# Side-chain replacements in a minibinder against an integrase catalytic domain-containing protein

The target was an integrase catalytic domain-containing protein from Gammaproteobacteria.

Target sequence, possibly a single domain of the protein: MNPFHGRHFQGEIILWAVRWYCKYGISYRELQEMLAERGINVDHSTIYRWVQRYAPEMEKRLRWYWRNPTDLHSWHMDETYIKVKGRWTYLYRAVDQRGHTIDFYLSARRNSKSAYSFLGKIFNTVKKWQIPRVINTDKAATYGHALSRLKREGKCPVDIEHRQMDCSQYLRHEIASF

Starting binder sequence: SAIERFKDRMLEIVRRAKSRREASRALLEVERMYDDYRERYGASEELDRAFLAVLRFTMQVMIAVSEAERRQ

Here is the predicted structure of the unmutated complex.
């Protein structure tokens, strides 16, 4: 038996669902409802596991789709600890005001070096007019140090405002609650 | 309305897909159409609801054509 035949068919559907979560902020609830309409009954934790398993592949295979232009004034940064091929890894994600993912990045570490690498990657690939006036992060110091270094090195505008917010504000993406 | 006509254009592209390959290409085109429309005319709840409906329909088409290919 070839286990990949049926899994390949379902695998494509899983990847598109994960893509819509990551790119358009389609919530786990909405994805669950879409799949249920076609007789595919999965719970919230199953969709979470799909993100864990397939987000790294999304980063490698679908990078072009994550870098769509936006006209938004602010980004929100988050980090999620996920399991990738048996190893726990940090998924860094930058999200615009409407919940669309600008880019993401995988790192074994949660530190200023990783935040610097991620922000540097984004600033090196987006258009100048896409750069936000505000970057929102949690209260951890990792992005503050990273952003200060990028400004000092001339890799981003010095007038970007860094706002530190509690974690509950990152979970209120208006598009993600669809 | 303009958004209703836009929604219908996206649905028509997806409706024409007869294979998994065509459905995947239709989805990428619909995503690009939505991204461009939002960039040009701005976001709205009406536009986002229309896009969500298109994504819901696309999921149905992708499953249906995949099932048909497996049976054929």
């Amino acid at each position: 038996m070839n286990p990949f035949h049926g899994r390949h068919f379902q695998g494509e559907i899983i990847l598109w669902a994960v893509r819509w979560y990551c790119k358009y902020g389609i919530s786990y609830r909405e994805l669950q409802e879409m799949l249920a309409e076609r007789g595919i009954n999965v719970d919230h934790s199953t969709i979470y596991r799909w993100v864990q398993r397939y987000a790294p592949e999304m980063e490698k295979r679908l990078r072009w789709y994550w870098r769509n232009p936006t006209d938004l004034h602010s980004w929100h940064m988050d980090e999620t600890y996920i399991k990738v091929k048996g190893r726990w890894t940090y998924l860094y994600r930058a999200v615009d005001q409407r919940g669309h993912t600008i880019d993401f990045y995988l790192s074994a570490r949660r530190n200023s070096k990783s935040a610097y690498s991620f922000l540097g990657k984004i600033f090196n690939t987006v258009k100048k007019w896409q750069i936000p006036r505000v970057i929102n992060t949690d209260k951890a110091a990792t992005y503050g140090h990273a952003l200060s270094r990028l400004k000092r090195e001339g890799k981003c505008p010095v007038d970007i405002e860094h706002r530190q917010m509690d974690c509950s504000q990152y979970l209120r993406h208006e598009i993600a609650s669809f | 309305s303009a958004i209703e006509r836009f929604k219908d254009r996206m649905l028509e592209i997806v409706r024409r897909a007869k294979s998994r390959r065509e459905a995947s290409r239709a989805l990428l085109e619909v995503e690009r159409m939505y991204d461009d429309y939002r960039e040009r005319y701005g976001a709205s709840e009406e536009l986002d609801r229309a896009f969500l409906a298109v994504l819901r329909f696309t999921m149905q088409v992708m499953i249906a054509v995949s099932e048909a290919e497996r049976r054929q």

All structures and binding outcomes here are predictions from modeled interfaces, not measurements.

## Variant 1: A64D

With A64D, predicted affinity for the target was maintained. On binder helix 3, A64 had only grazed target R38, and the aspartate found no stable partner despite its complementary charge. Binder M59 gained contact with that arginine, while binder Q60 lost its hydrogen bond to target E37 and some packing disappeared elsewhere. The starting design remained the incumbent, the best design so far.

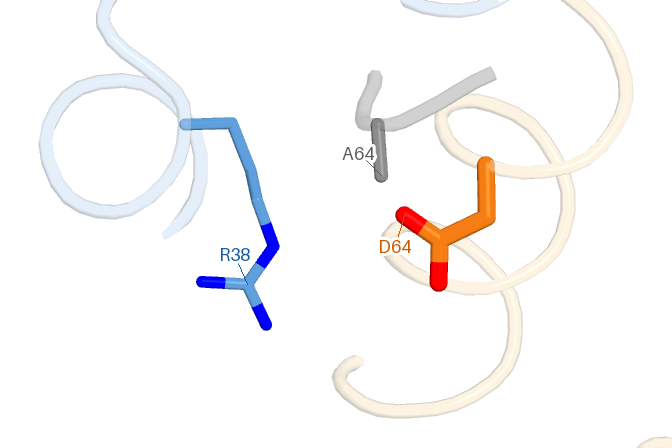
A64D beside target R38, with the old side chain in gray, the new one in orange and the target residue in blue. Dashes in these pictures mark polar contacts in a single prediction; the description keeps to bonds found in a majority of the models.

## Variant 2: D48R

Given D48R, the variant was expected to surpass the incumbent in binding. The aspartate on helix 3 had made no lasting contact, whereas the arginine formed a salt bridge with target E30, and the binder shifted. A long, positive side chain probably suited this acidic neighbor better than a short, negative one. D48R was carried forward.

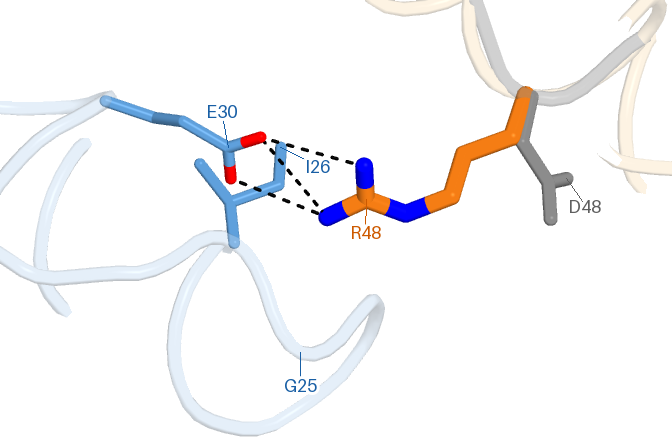
D48R with target G25, I26 and E30, the old binder superimposed on the new pose.

## Variant 3: Q60S

The binder with Q60S was a predicted match for the incumbent. On helix 3, Q60 had rested against target R38. Serine preserved that contact and added a hydrogen bond to the same arginine, suggesting that a small polar residue could serve here too. The incumbent stayed.

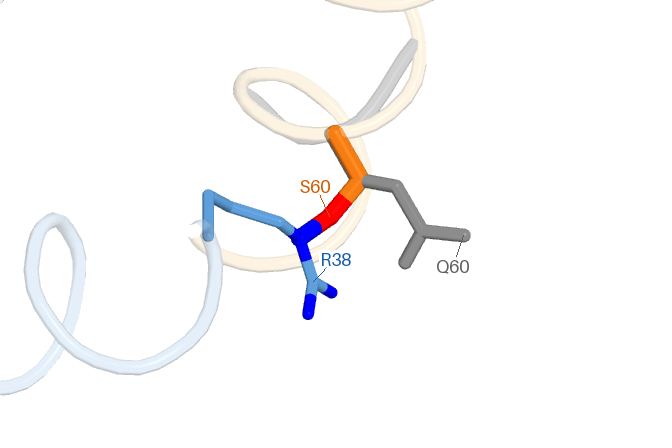
Q60S beside target R38, with the old binder aligned to the new pose.

## Variant 4: A23L and L55Y

Together, A23L and L55Y were predicted to be strongly unfavorable for binding. Binder A23 on helix 2 had brushed target W16, and L55 on helix 3 had lain against target W20. The variant could not be placed reliably, so its contacts were unknown. Larger side chains may have crowded these bulky tryptophans, but either replacement could have been responsible. Both were dropped.

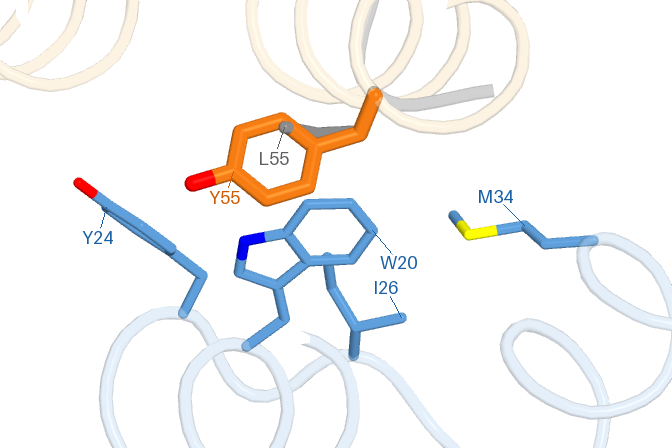
L55Y with target W20, Y24, I26 and M34, the variant overlaid on the earlier design's pose.

## Variant 5: D35Q and E39D

The modeled complex with D35Q and E39D was less tight than the incumbent's. On helix 2, D35 had formed a salt bridge with target K23 while touching and hydrogen-bonding to target Y24. Neutral glutamine kept only the hydrogen bond. Binder position 39, previously unengaged, now met target W129, and binder E31 gained a hydrogen bond to target Y24. The lost charge pair was a plausible cause, though the replacements were not tested separately. Neither was kept.

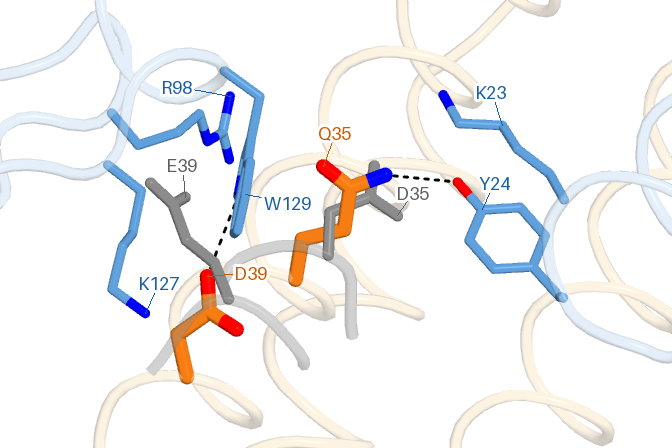
D35Q and E39D with target K23, Y24, R98, K127 and W129.

## Variant 6: L52W

According to the prediction, the L52W variant bound about as well as the incumbent. Tryptophan on helix 3 covered the same target residues as leucine: I26, E30 and M34. The binder shifted, its M59 reaching target M34 and its R56 losing a salt bridge to target E33. The extra bulk seemed to be accommodated without net benefit, and leucine stayed.

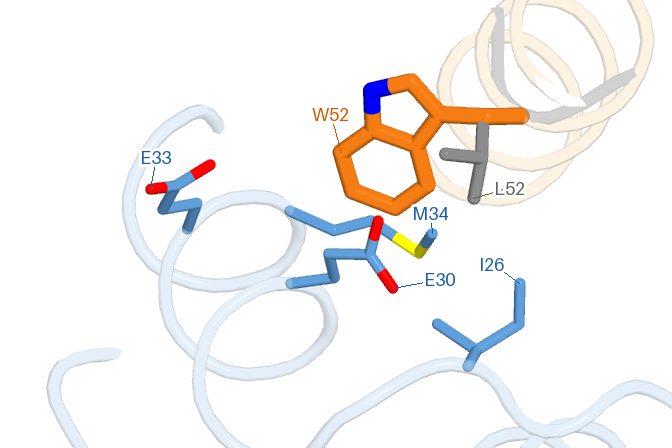
L52W with target I26, E30, E33 and M34, the old binder superimposed on the new pose.

## Variant 7: D35E and F51V

With D35E and F51V, predicted affinity worsened sharply. Binder D35 on helix 2 and F51 on helix 3 had both contacted target Y24, with D35 also pairing with target K23. No trustworthy arrangement emerged for the variant. Glutamate's extra length may have upset the polar geometry, or valine may have been too small to replace the ring, but the effects could not be separated. The incumbent stood.

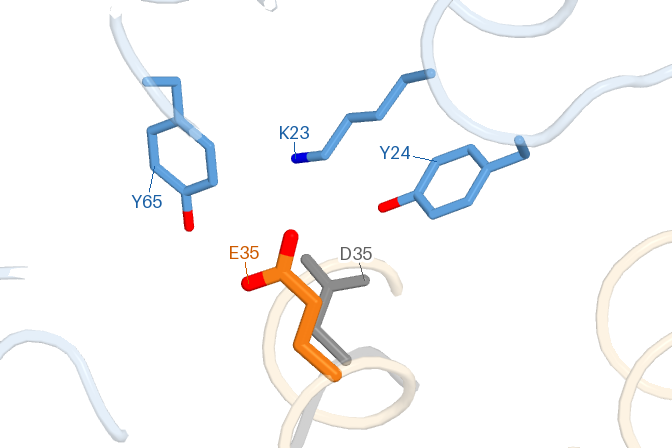
D35E with target K23, Y24 and Y65, the variant overlaid on the earlier design's pose.

## Variant 8: R70A

Given R70A, the variant was expected to outdo the incumbent in binding. R70, near the end of helix 3, had only skimmed target F9, and alanine made no persistent contact. The binder moved, and its E31 lost a hydrogen bond to target W20. These contacts did not explain the gain. R70A joined D48R in the incumbent.

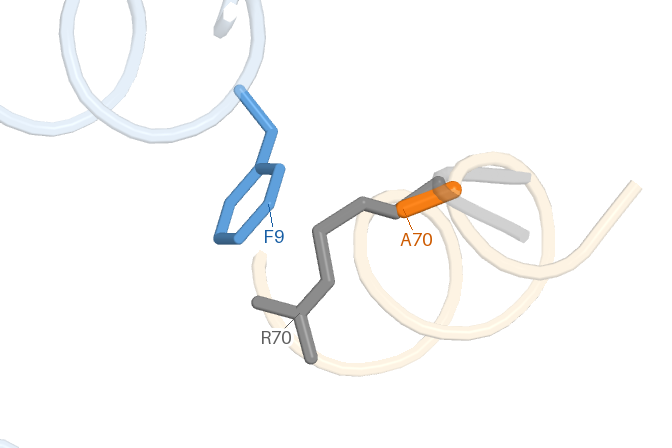
R70A beside target F9, with the old binder aligned to the new pose.

## Variant 9: R48D

The binder with R48D was predicted to be much weaker than the incumbent. Restoring aspartate on helix 3 removed the salt bridge to target E30 and shifted the pose. Binder E31 recovered its hydrogen bond to target W20, evidently without making up the loss. The reversal supported the inference that this site favored positive over negative charge, and R48 stayed.

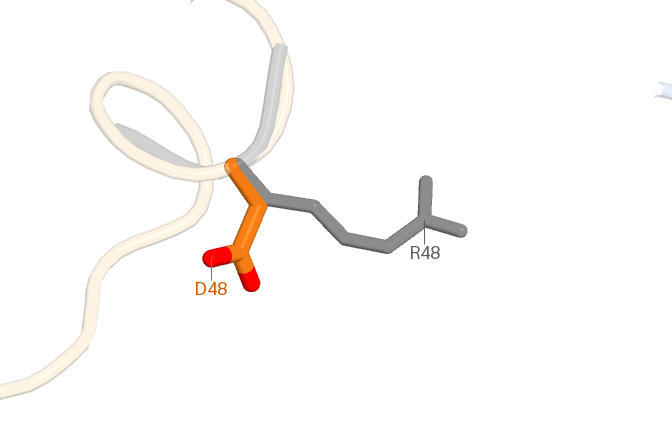
R48D, with the old binder superimposed on the new pose and no target residue near enough to draw.

## Variant 10: R38L and F51Y

The combination of R38L and F51Y was neutral for predicted binding. The binder's own R38, on helix 2, had touched and hydrogen-bonded to target H100, whereas leucine leaned on target R98. On helix 3, tyrosine preserved F51's contact with target Y24 and added a hydrogen bond, although binder D35 stopped packing against that ring. Gains and losses may have canceled. Neither replacement was kept.

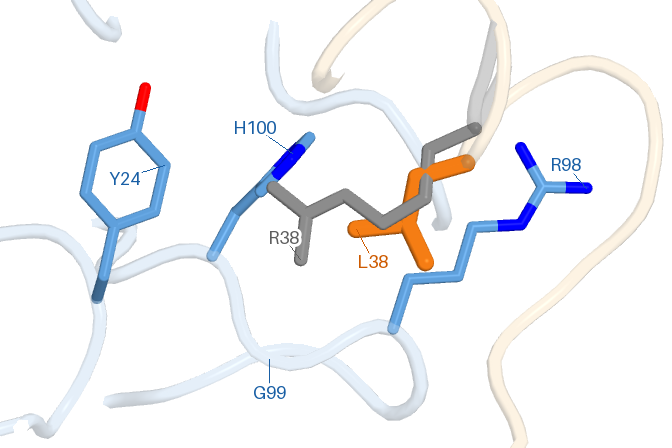
Binder R38L with target Y24, R98, G99 and H100.

## Variant 11: L52K

The L52K complex was predicted to hold together less tightly than the incumbent's. Lysine on helix 3 retained leucine's packing against target I26 and E30 and formed a salt bridge with E30. However, the pose shifted, and binder R48 exchanged its own bridge to E30 for hydrogen bonds to the backbone of target Y24 and G25. Binder D35 also lost packing against target Y24. The new charge appeared to displace an existing interaction, leaving little to gain. Leucine stayed.

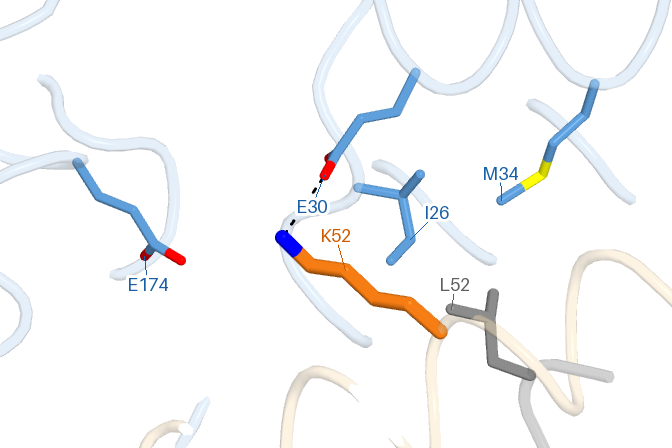
L52K with target I26, E30, M34 and E174.

## Variant 12: L27A and A64D

According to the prediction, the variant with L27A and A64D bound better than the incumbent. On helix 2, L27 had contacted target W16 and W20. Alanine kept only W16, while binder T58 came against W20. On helix 3, position 64 went from a glancing contact with target R38 to packing and a salt bridge, as binder E67 lost its bridge to that arginine.

The smaller residue may have let the helices settle, or D64 may have offered a better-placed charge. A64D alone had been neutral, but in a different background, so neither replacement could take sole credit. Both were carried forward.

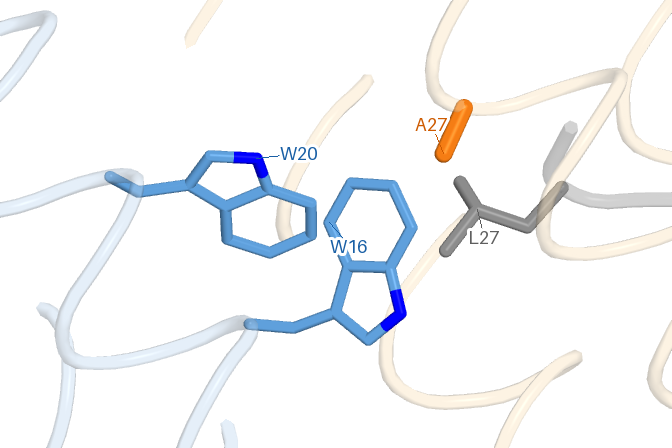
L27A beside target W16 and W20.

## Variant 13: R32N and E39A

With R32N and E39A, computed affinity held steady. Both sites lay on helix 2. Position 32 had no regular target partner before or after, and alanine gave up E39's contact with target R98, which therefore seemed dispensable. The incumbent was unchanged.

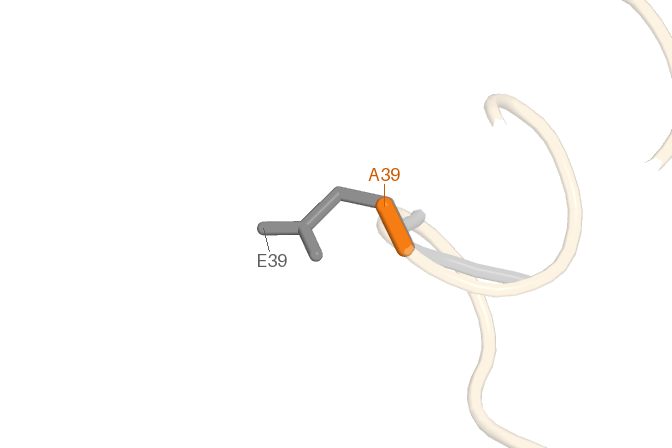
E39A, with the old binder aligned to the new pose and no target residue close enough to show.

## Variant 14: I63E

Given I63E, the variant was expected to fall short of the incumbent in binding. On helix 3, I63 had nestled against target I13, R38 and I40. Glutamate traded that packing for a salt bridge with target R38 and contact with target F9. The pose shifted, separating binder L55 from target I26 and moving binder M59 from target L35 to A17 and R38. A charge pair apparently could not repay the loss of nonpolar packing, and isoleucine stayed.

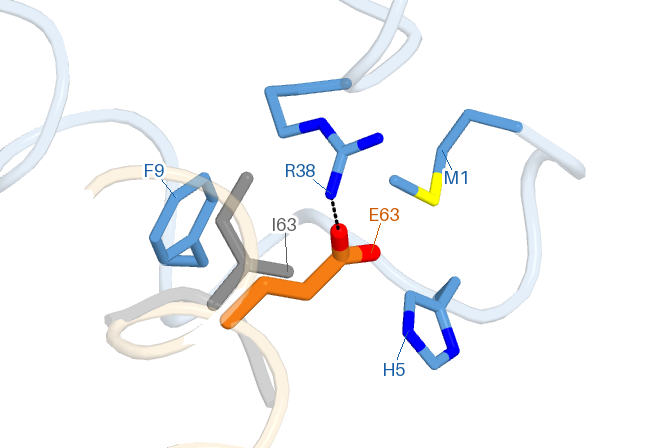
I63E with target M1, H5, F9 and R38, the old binder superimposed on the new pose.

## Variant 15: L52K

This time, the modeled L52K complex was about as tight as the incumbent's, which now included L27A and A64D. Lysine again kept the packing against target I26 and E30 and took over the E30 salt bridge from binder R48, which hydrogen-bonded to the backbone of target Y24. The pose held, perhaps explaining why the exchange cost little here. L52K was not adopted.

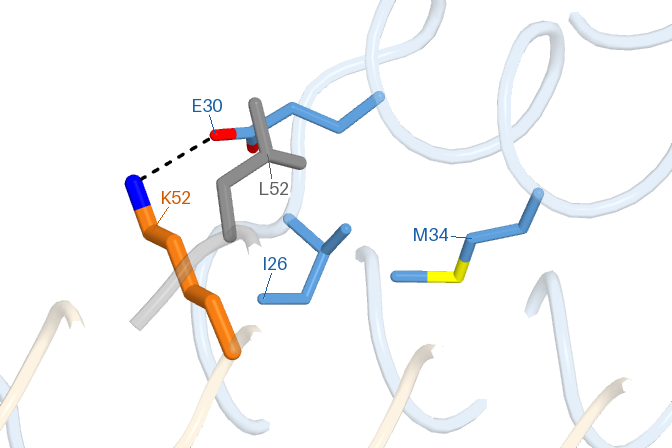
L52K with target I26, E30 and M34.

## Variant 16: R38Y

R38Y was predicted to be neutral for binding. Binder R38 on helix 2 had hydrogen-bonded to the backbone of target G99, while tyrosine made only faint contact with target R98. The bond to this loop probably contributed little. The incumbent stood.

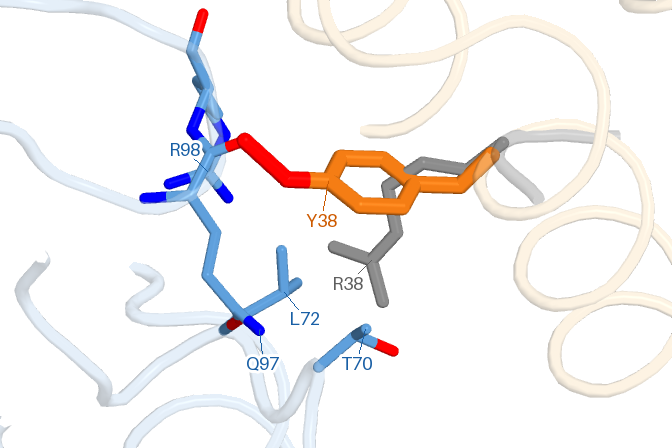
Binder R38Y with target T70, L72, Q97 and R98, the old binder aligned to the new pose.

## Variant 17: Q60S

The Q60S complex was again predicted to be about as tight as the incumbent's. By now, Q60 on helix 3 hydrogen-bonded to target E37, R38 and the backbone of M34. Serine retained only packing against target R38. Elsewhere, binder M59 reached target A17, and binder R38 released target G99. Glutamine's hydrogen bonds may have offered little net benefit, since polar groups must give up bonds with water to form them. Q60 stayed.

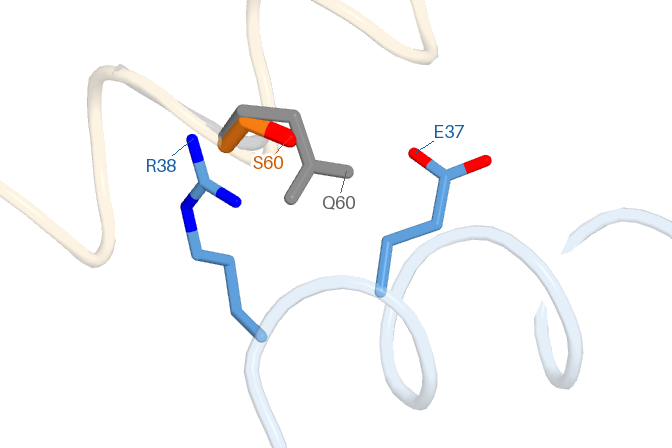
Q60S with target E37 and R38, the old binder superimposed on the new pose.

## L27A, D48R, A64D and R70A together

The overall best design was variant 12, carrying L27A, D48R, A64D and R70A. It was predicted to bind far better than the start, and its interface was modeled with confidence.

Final binder sequence: SAIERFKDRMLEIVRRAKSRREASRAALEVERMYDDYRERYGASEELRRAFLAVLRFTMQVMIDVSEAEARQ

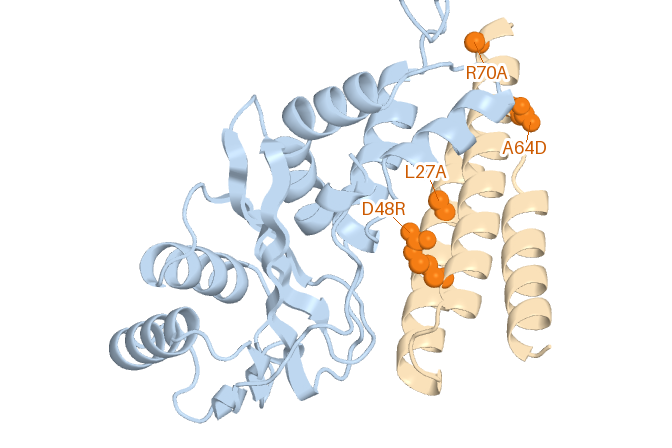
The whole final complex, with the target in pale blue, the binder in pale orange and side chains that differ from the start as orange spheres.

## What this target wants from a binder

The predictions favored a largely nonpolar face on helices 2 and 3. Binder A27, L28 and M62 met target W16, while L55, T58 and M59 met target W20. Binder L52 covered target I26, I63 lay against target I13 and I40, and the aromatic Y34 and F51 contacted target Y24. Isoleucine was preferred to glutamate at 63, but many of these positions were never varied, so their roles rested on modeled contacts alone.

Around that face, the favored designs matched the target's charges. The clearest preference was arginine at binder 48, opposite target E30. Aspartate at 35 appeared to suit target K23 and Y24, and aspartate at 64, facing target R38, was favored together with alanine at 27. Among the unvaried residues, binder E31 paired with target R19 and K23, binder R20 with target E12, and binder R56 with target E33 and E37. Binder positions 32, 38, 39 and 60 each tolerated some change.

The predictions argued against aspartate at 48 and glutamate at 63, and against the pairs A23L with L55Y, D35E with F51V, and D35Q with E39D. Lysine at 52 was neutral at best. Overall, they favored charge pairs that preserved the nonpolar packing and left binder R48 its partner.